User: The target is the terminase small subunit of an unclassified Caudoviricetes phage.

Target sequence: MINHYARATPNTRQGKLIEKAMEQAVKETAIKHGNYRDRLQAIELLFFEGYSVPKVSMILSFSERTIQRWKIDFVNSVGKNAGF

Starting antibody Fv, with heavy (HC) and light (LC) chains each numbered sequentially: VH: QVQLQQPGAELVKPGASVKLSCKASGYLFSFFPIHWVKQRPGRGLEWIGRIRVVDGDTAYNEKFKSKATLTVDKPSSTAYMALSSLTSADSAVYYCARTGQYVTTDLRYWGQGTTLTVSS VL: QAVVTQESALTTSPGETVTLTCRSSTGAVTTSNYANWVQEKPDHLFTGLIGGMLVPFPGVPARFSGSLIGDKAALTITGGQTEDEAIYFCALWYSGQFVFGGGTKLTVL

This is the structural model for those sequences.
Amino acid sequence: MINHYARATPNTRQGKLIEKAMEQAVKETAIKHGNYRDRLQAIELLFFEGYSVPKVSMILSFSERTIQRWKIDFVNSVGKNAGF
Amino acid sequence: QVQLQQPGAELVKPGASVKLSCKASGYLFSFFPIHWVKQRPGRGLEWIGRIRVVDGDTAYNEKFKSKATLTVDKPSSTAYMALSSLTSADSAVYYCARTGQYVTTDLRYWGQGTTLTVSS
Amino acid sequence: QAVVTQESALTTSPGETVTLTCRSSTGAVTTSNYANWVQEKPDHLFTGLIGGMLVPFPGVPARFSGSLIGDKAALTITGGQTEDEAIYFCALWYSGQFVFGGGTKLTVL
Repeated sequence: MINHYARATPNTRQGKLIEKAMEQAVKETAIKHGNYRDRLQAIELLFFEGYSVPKVSMILSFSERTIQRWKIDFVNSVGKNAGF
Repeated sequence: QVQLQQPGAELVKPGASVKLSCKASGYLFSFFPIHWVKQRPGRGLEWIGRIRVVDGDTAYNEKFKSKATLTVDKPSSTAYMALSSLTSADSAVYYCARTGQYVTTDLRYWGQGTTLTVSS
Repeated sequence: QAVVTQESALTTSPGETVTLTCRSSTGAVTTSNYANWVQEKPDHLFTGLIGGMLVPFPGVPARFSGSLIGDKAALTITGGQTEDEAIYFCALWYSGQFVFGGGTKLTVL
């Protein structure tokens, strides 16, 4: 769901809800984590540019486990902000 | 599909101003910056500047700092470049391009360009 | 002001490997210059191929690869095809600004 909406147009009510939740989740990531730049680069590559976890791991030189953890943290933040 | 839509042509007189548009679709417009690039025959490509949509922050090539002004309209998903005090040297094709926000060096998506002709 | 230099024209044939280069007037091209490769086809159709981490974007044909070779950035087309006939620009990043090369016209005969 989140990957689909990261590249979707904001033309639907649900699409606009997810867009706002993702914007808020990005802001929260920037505030809450000292390594926010690395996390936000991973989020961008995963959700907005469509790279796989193994590919992002190679590009950014972090373990796949780390990339997967950051992916999950972001998904949870989006869900919270969208009222899931 | 990510698309950046630009008008094909603009014809203006010397001394006037023009506002070139770049309408984005297929992605979260507020998340990504828009860059602007000038192309003249025999002069290659020149980077003009970029605007971060999320907060409106701009950066300009010093050569264009007094010529170009970058703005965005979030509700319409449209970026604008205003060019002032036009001369024949401003006749060119102008492109908008999107990069990443946090991987800011990826010129992946381009508009088709607007051909600006400044002619008396 | 930095100057970015590319071959003005290159000719290749279908199936051959060709390498385009991109040189900086300020010294060796490094990973901090985030070299991009962009393809221009008629009429003013621009498409990014290789991003600044030297990685092809998703959907770019596998025959395109980016690298640093010696002091230069390079775009290699392995097994070139007739549709690869285009102008190829490199762009180098210098502390907040892109500087473009003059472009290489690739002819595929």

Expert: All structures and outcomes here are computed predictions about the binding interface, not measurements.

User: HC Leu28 packs against target Glu19, Met22 and Phe48, HC Pro33 has no steady contact, and HC Arg108 forms a salt bridge with target Glu49. Does HC p.Leu28Phe + p.Pro33Tyr + p.Arg108Met show enhanced affinity over the start?

Expert: Yes, greatly enhanced in the prediction, making this the working design. Phe28 in CDR-H1 lies against target Ala6, Pro10, Gly15, Ile18, Glu19 and Met22, while HC Phe29 and Ser30 gain hydrogen bonds to Glu19. Neither Tyr33 nor Met108 makes steady contact. The ring plausibly fills a largely nonpolar patch, though the swaps share the credit.

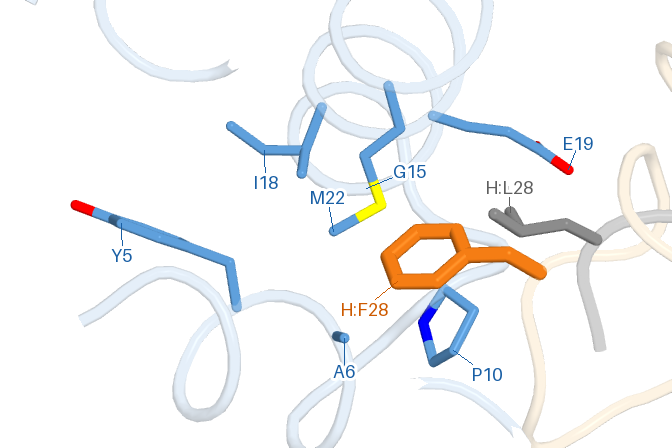
HC p.Leu28Phe near target Pro10, Ile18 and Met22, with the old side chain gray, the new orange and the target blue. Dashes in these pictures mark polar contacts in a single prediction; the text counts only contacts that most of the models share.

User: HC Phe29 hydrogen-bonds to target Glu19 through its backbone, HC Phe31 rests on Met22, Glu23 and Phe48, and HC Arg98 grazes Phe48 and Glu49. Is HC p.Phe29Tyr + p.Phe31Tyr + p.Arg98Asn expected to be affinity-enhancing or affinity-reducing?

Expert: Expected to be strongly reducing. No reliable binding arrangement emerges, so the cause is unclear.

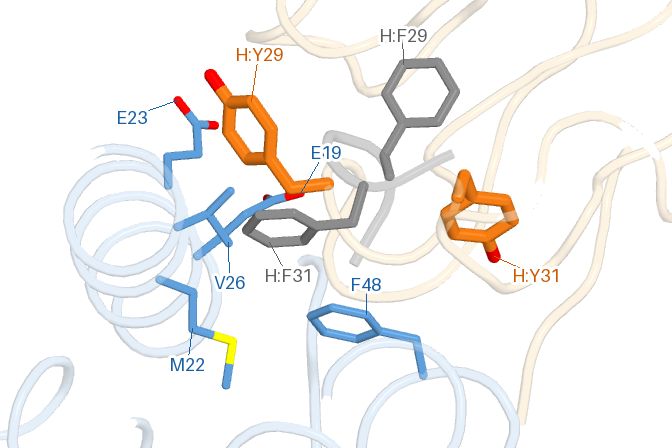
HC p.Phe29Tyr + p.Phe31Tyr overlaid on the earlier pose, near target Glu19, Met22 and Phe48.

User: HC Phe32 contacts target Phe48. How does HC p.Phe32Ile rate?

Expert: Very harmful, most likely, with the binder's placement becoming uncertain. This lone swap keeps the side chain hydrophobic, suggesting that the flat ring matters, either against Phe48 or in shaping CDR-H1.

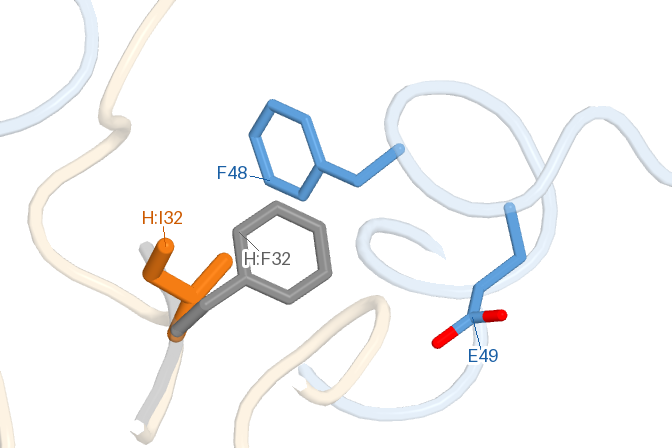
HC p.Phe32Ile overlaid on the earlier pose, beside target Phe48 and Glu49.

User: HC Gly100 brushes target Glu44 and Glu49, and LC Val55 touches Ile59. Should I prioritize HC p.Gly100Ala + LC p.Val55Ser?

Expert: Yes, predicted binding rises, and both swaps join the working design. Ala100 packs against target Glu44, and Ser55 retains Ile59. HC Tyr102 reaches target Tyr36 and Arg37, and HC Arg98 hydrogen-bonds to the Phe48 backbone, although HC Phe29 loses its bond to Glu19. Alanine may steady CDR-H3, but its contribution isn't isolated.

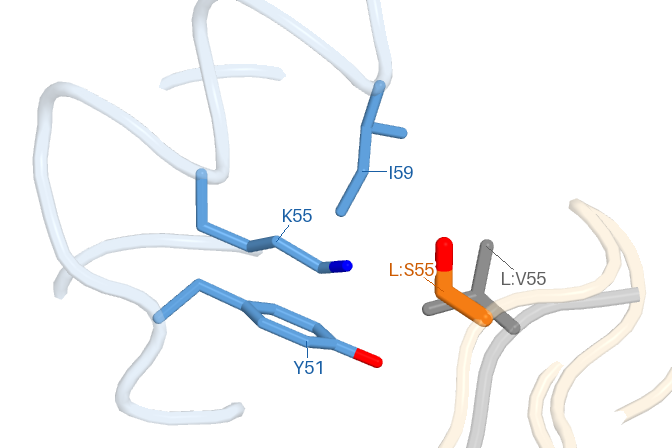
LC p.Val55Ser near target Tyr51, Lys55 and Ile59.

User: HC Thr104 has no consistent target contact. Does HC p.Thr104Glu enhance affinity over the working design?

Expert: Yes, predicted affinity is enhanced, so the swap is kept. Glu104 has no consistent contact either. LC Ser55 now also touches target Tyr51, but the contacts don't really explain the gain.

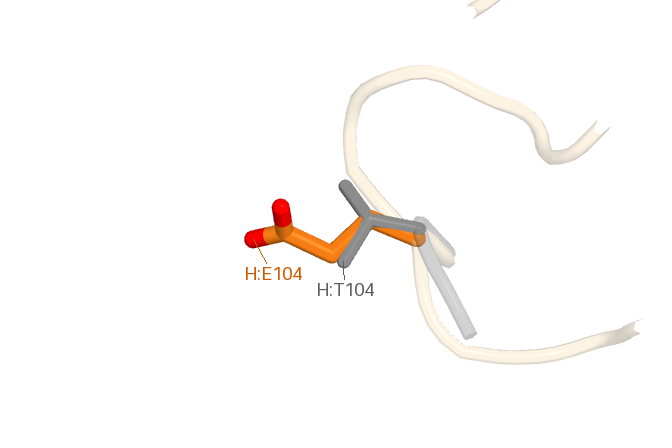
HC p.Thr104Glu, with no target residue close enough to draw.

User: HC Phe28 now covers target Ala8, Pro10, Gly15, Ile18, Glu19 and Met22. HC Ala100 meets Glu44, and the LC Pro56 backbone hydrogen-bonds to Tyr51. Should HC p.Phe28Leu + HC p.Ala100Leu + LC p.Pro56Gln enhance or reduce affinity?

Expert: It is expected to reduce it sharply. The binder shifts: Leu28 moves to target Ala6, Thr9 and Phe48, Leu100 touches Leu40 and Glu44, and Gln56 loses Tyr51. HC Arg98 gains salt bridges to target Glu44 and Glu49, which apparently cannot offset the disrupted packing and hydrogen bonds.

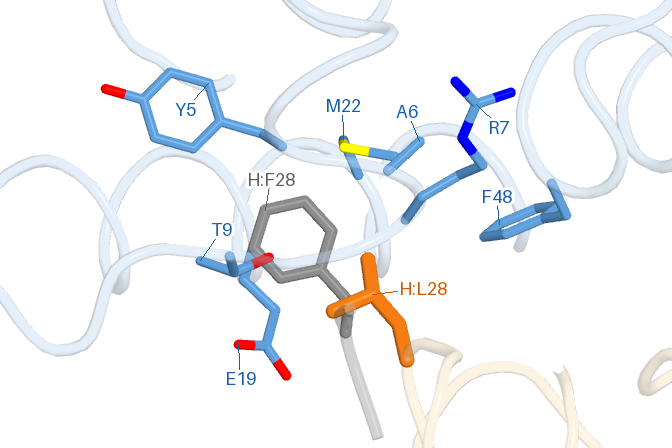
HC p.Phe28Leu near target Ala6, Thr9 and Phe48.

User: HC Phe29 just skims target Glu19, and HC Met108 now leans on Glu49. Rate HC p.Phe29Tyr + p.Met108Arg.

Expert: Very harmful, most likely. Tyr29 sits against target Val26, Glu44 and Phe48, hydrogen-bonding to Glu44, and Arg108 bonds to the Glu49 backbone. Meanwhile HC Phe28 loses Ile18 and Met22, and HC Ser30 its bond to Glu19. CDR-H1 seems to trade its established fit for a poorer one.

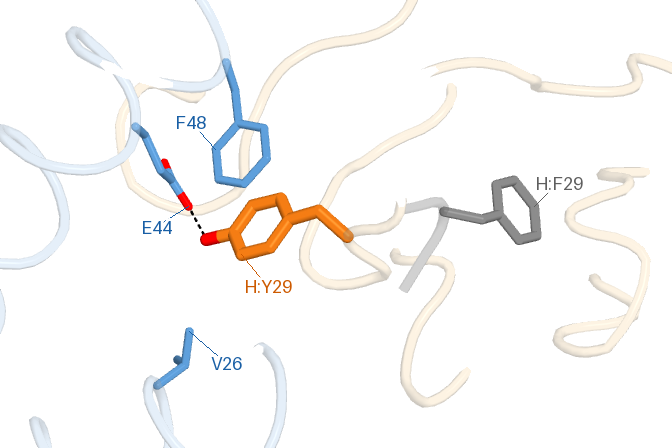
HC p.Phe29Tyr near target Val26, Glu44 and Phe48, with the old binder overlaid on the new pose.

User: HC Gly26 lightly touches target Pro10, at the edge of the patch under HC Phe28. Is HC p.Gly26Tyr + p.Phe28Leu worth prioritizing?

Expert: No, predicted binding falls steeply, with no dependable pose. Losing the ring at HC 28 could weaken packing, and replacing glycine could strain the loop.

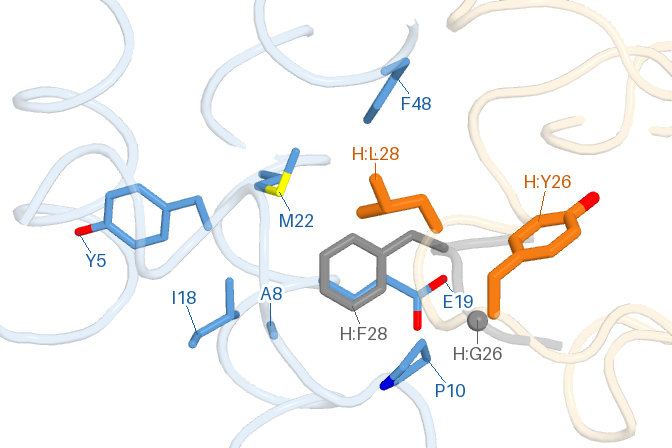
HC p.Gly26Tyr + p.Phe28Leu overlaid on the earlier pose, near target Pro10, Ile18 and Met22.

User: HC Phe28 spans that patch, and HC Phe32 sits on target Phe48. Does HC p.Phe28Met + p.Phe32Trp enhance affinity?

Expert: No, predicted affinity is greatly diminished, and the complex is poorly defined. Flexible methionine and bulky tryptophan are both hydrophobic, so shape may matter here, though either swap could be responsible.

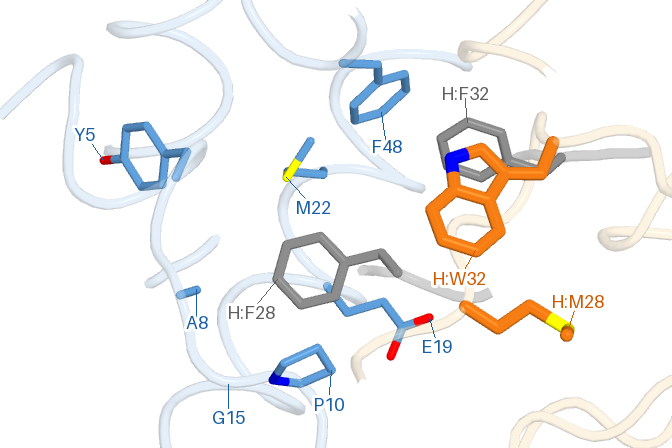
HC p.Phe28Met + p.Phe32Trp overlaid on the earlier pose, near target Pro10, Met22 and Phe48.

User: Besides HC Phe28 on its patch, HC Ala100 touches target Glu44, and LC Ser55 touches Tyr51 and Ile59. What is expected of HC p.Phe28Tyr + HC p.Ala100Asp + LC p.Ser55Tyr?

Expert: A large reduction in affinity, without a trustworthy pose. Asp100 might repel target Glu44, and either tyrosine might crowd its site.

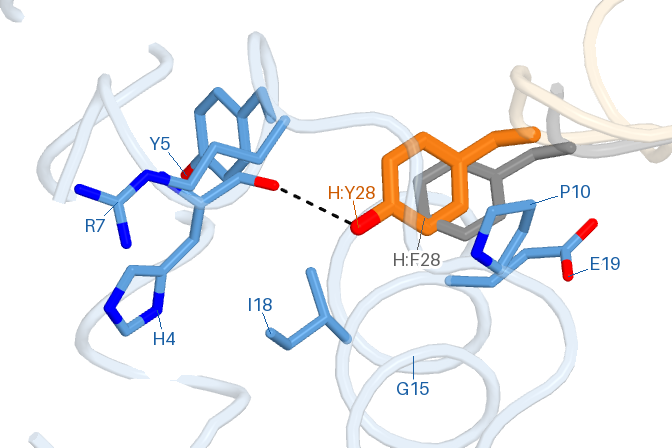
HC p.Phe28Tyr near target Pro10, Gly15 and Ile18.

User: HC Gly26 borders target Pro10, and HC Phe31 contacts Met22, Glu23 and Phe48. HC Tyr102 lies along Tyr36, Arg37, Leu40, Gln41 and Glu44, its backbone hydrogen-bonding to the last two. Rate HC p.Gly26Phe + p.Phe31Gln + p.Tyr102Glu.

Expert: Very harmful, most likely, and the docking is unresolved. Two packing rings give way to polar groups, and Glu102 would bring negative charge near target Glu44. Any of the swaps could contribute.

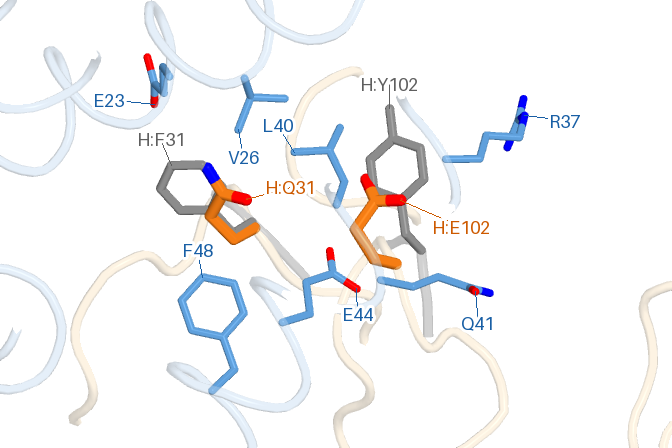
HC p.Phe31Gln + p.Tyr102Glu overlaid on the earlier pose, near target Leu40, Glu44 and Phe48.

User: HC Phe28 and Phe29 both adjoin target Glu19, and HC Tyr102 follows the helix bearing Glu44. Should I prioritize HC p.Phe28Glu + p.Phe29Asp + p.Tyr102Trp?

Expert: No, modelled binding drops heavily, and no convincing pose remains. Acids near target Glu19 probably suit it poorly, and tryptophan's own effect can't be separated.

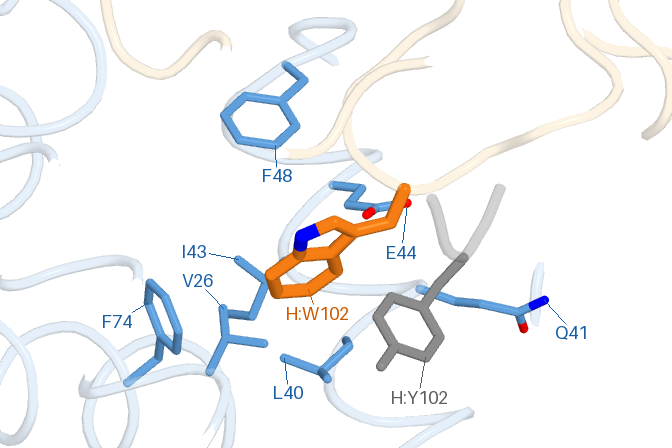
HC p.Tyr102Trp overlaid on the earlier pose, near target Leu40, Gln41 and Glu44.

User: HC Tyr102 packs along that helix, and LC Pro58 meets target Gly50 and Tyr51. Does HC p.Tyr102Phe + LC p.Pro58Leu enhance affinity?

Expert: No, predicted affinity is diminished. Phe102 preserves tyrosine's contacts, but Leu58 holds only target Gly50. HC Arg98 loses its bond to Phe48, and HC Met108 leaves Glu49. This hints at loosening around target Tyr51, without excluding a role for the missing hydroxyl.

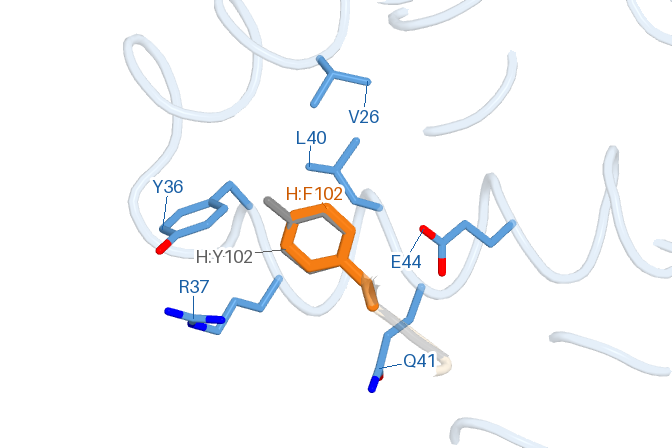
HC p.Tyr102Phe near target Tyr36, Arg37, Leu40 and Gln41.

User: HC Phe28 covers the target's Pro10 and Ile18 patch, while HC Asp106 presses against like-charged Glu49. Is HC p.Phe28Pro + p.Asp106Ser expected to enhance or reduce affinity?

Expert: Expected to reduce it. Pro28 reaches only target Glu19 and Phe48, Ser106 scarcely meets Glu49, and HC Met108 loses it. Lost packing probably outweighs any relief from charge repulsion.

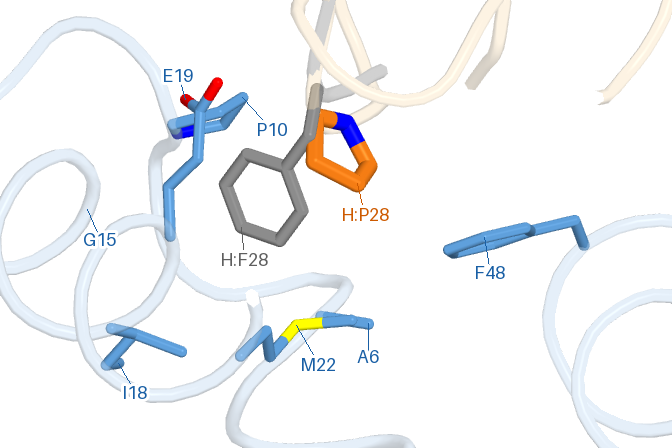
HC p.Phe28Pro near target Pro10, Glu19 and Phe48.

User: HC Phe31 rests on target Met22, Glu23 and Phe48. Rate HC p.Phe31Tyr alone.

Expert: Neutral, most likely, so the working design stands. Tyr31 packs against target Val26, Glu44 and Phe48 and hydrogen-bonds to Glu44, while HC Ser30 loses its bonds to Glu19 and Glu23. These changes may cancel. The result also suggests that this swap alone doesn't account for the earlier loss alongside HC p.Phe29Tyr + p.Arg98Asn.

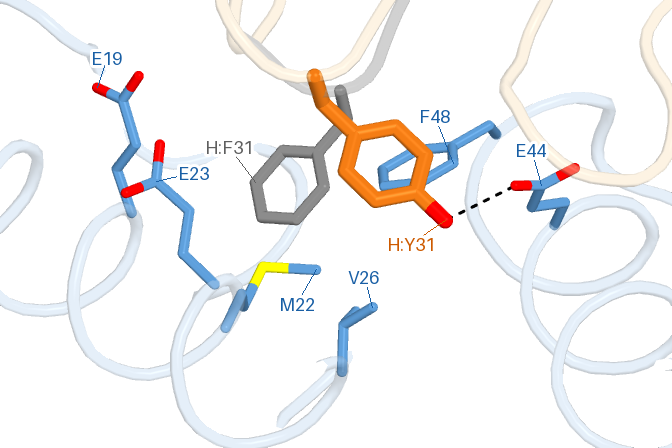
HC p.Phe31Tyr near target Val26, Glu44 and Phe48.

User: Which design comes out best?

Expert: The one carrying HC p.Leu28Phe + p.Pro33Tyr + p.Gly100Ala + p.Thr104Glu + p.Arg108Met and LC p.Val55Ser. It is predicted to bind far better than the start, with a confidently modelled interface.

Final sequence: VH: QVQLQQPGAELVKPGASVKLSCKASGYFFSFFYIHWVKQRPGRGLEWIGRIRVVDGDTAYNEKFKSKATLTVDKPSSTAYMALSSLTSADSAVYYCARTAQYVETDLMYWGQGTTLTVSS VL: QAVVTQESALTTSPGETVTLTCRSSTGAVTTSNYANWVQEKPDHLFTGLIGGMLSPFPGVPARFSGSLIGDKAALTITGGQTEDEAIYFCALWYSGQFVFGGGTKLTVL

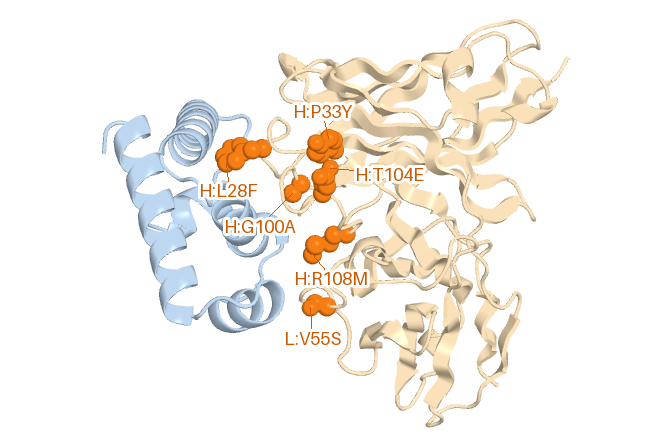
The final complex, with the target pale blue, the binder pale orange and changed side chains as orange spheres.

User: What does this target want from a binder?

Expert: The predictions favor aromatic packing supported by hydrogen bonds. In CDR-H1, they favor Phe28 on the target's Pro10, Ile18 and Met22 patch, although every replacement comes with other swaps. They also favor Ser30 bonding to target Glu19 and Glu23, and Phe or Tyr at HC 31 plus Phe32 against target Phe48.

In CDR-H3, the preferred arrangement has small Ala100, aromatic Tyr102 along the target helix, backbone bonds from HC 101 to 103 to target Glu44, and Arg98 bonding to the target's Phe48 backbone. Glu104 helps for unclear reasons. LC Met53, Ser55, Pro56 and Pro58 together cover target Gly50, Tyr51, Ile59 and Leu60.

The clearest swap to avoid is HC p.Phe32Ile. Evidence from combined swaps also argues against replacing HC Phe28 or Phe29, adding bulk at HC 26 or 100, placing acids near target Glu19 or Glu44, and disturbing the two LC prolines. New salt bridges do not appear to make up for lost packing.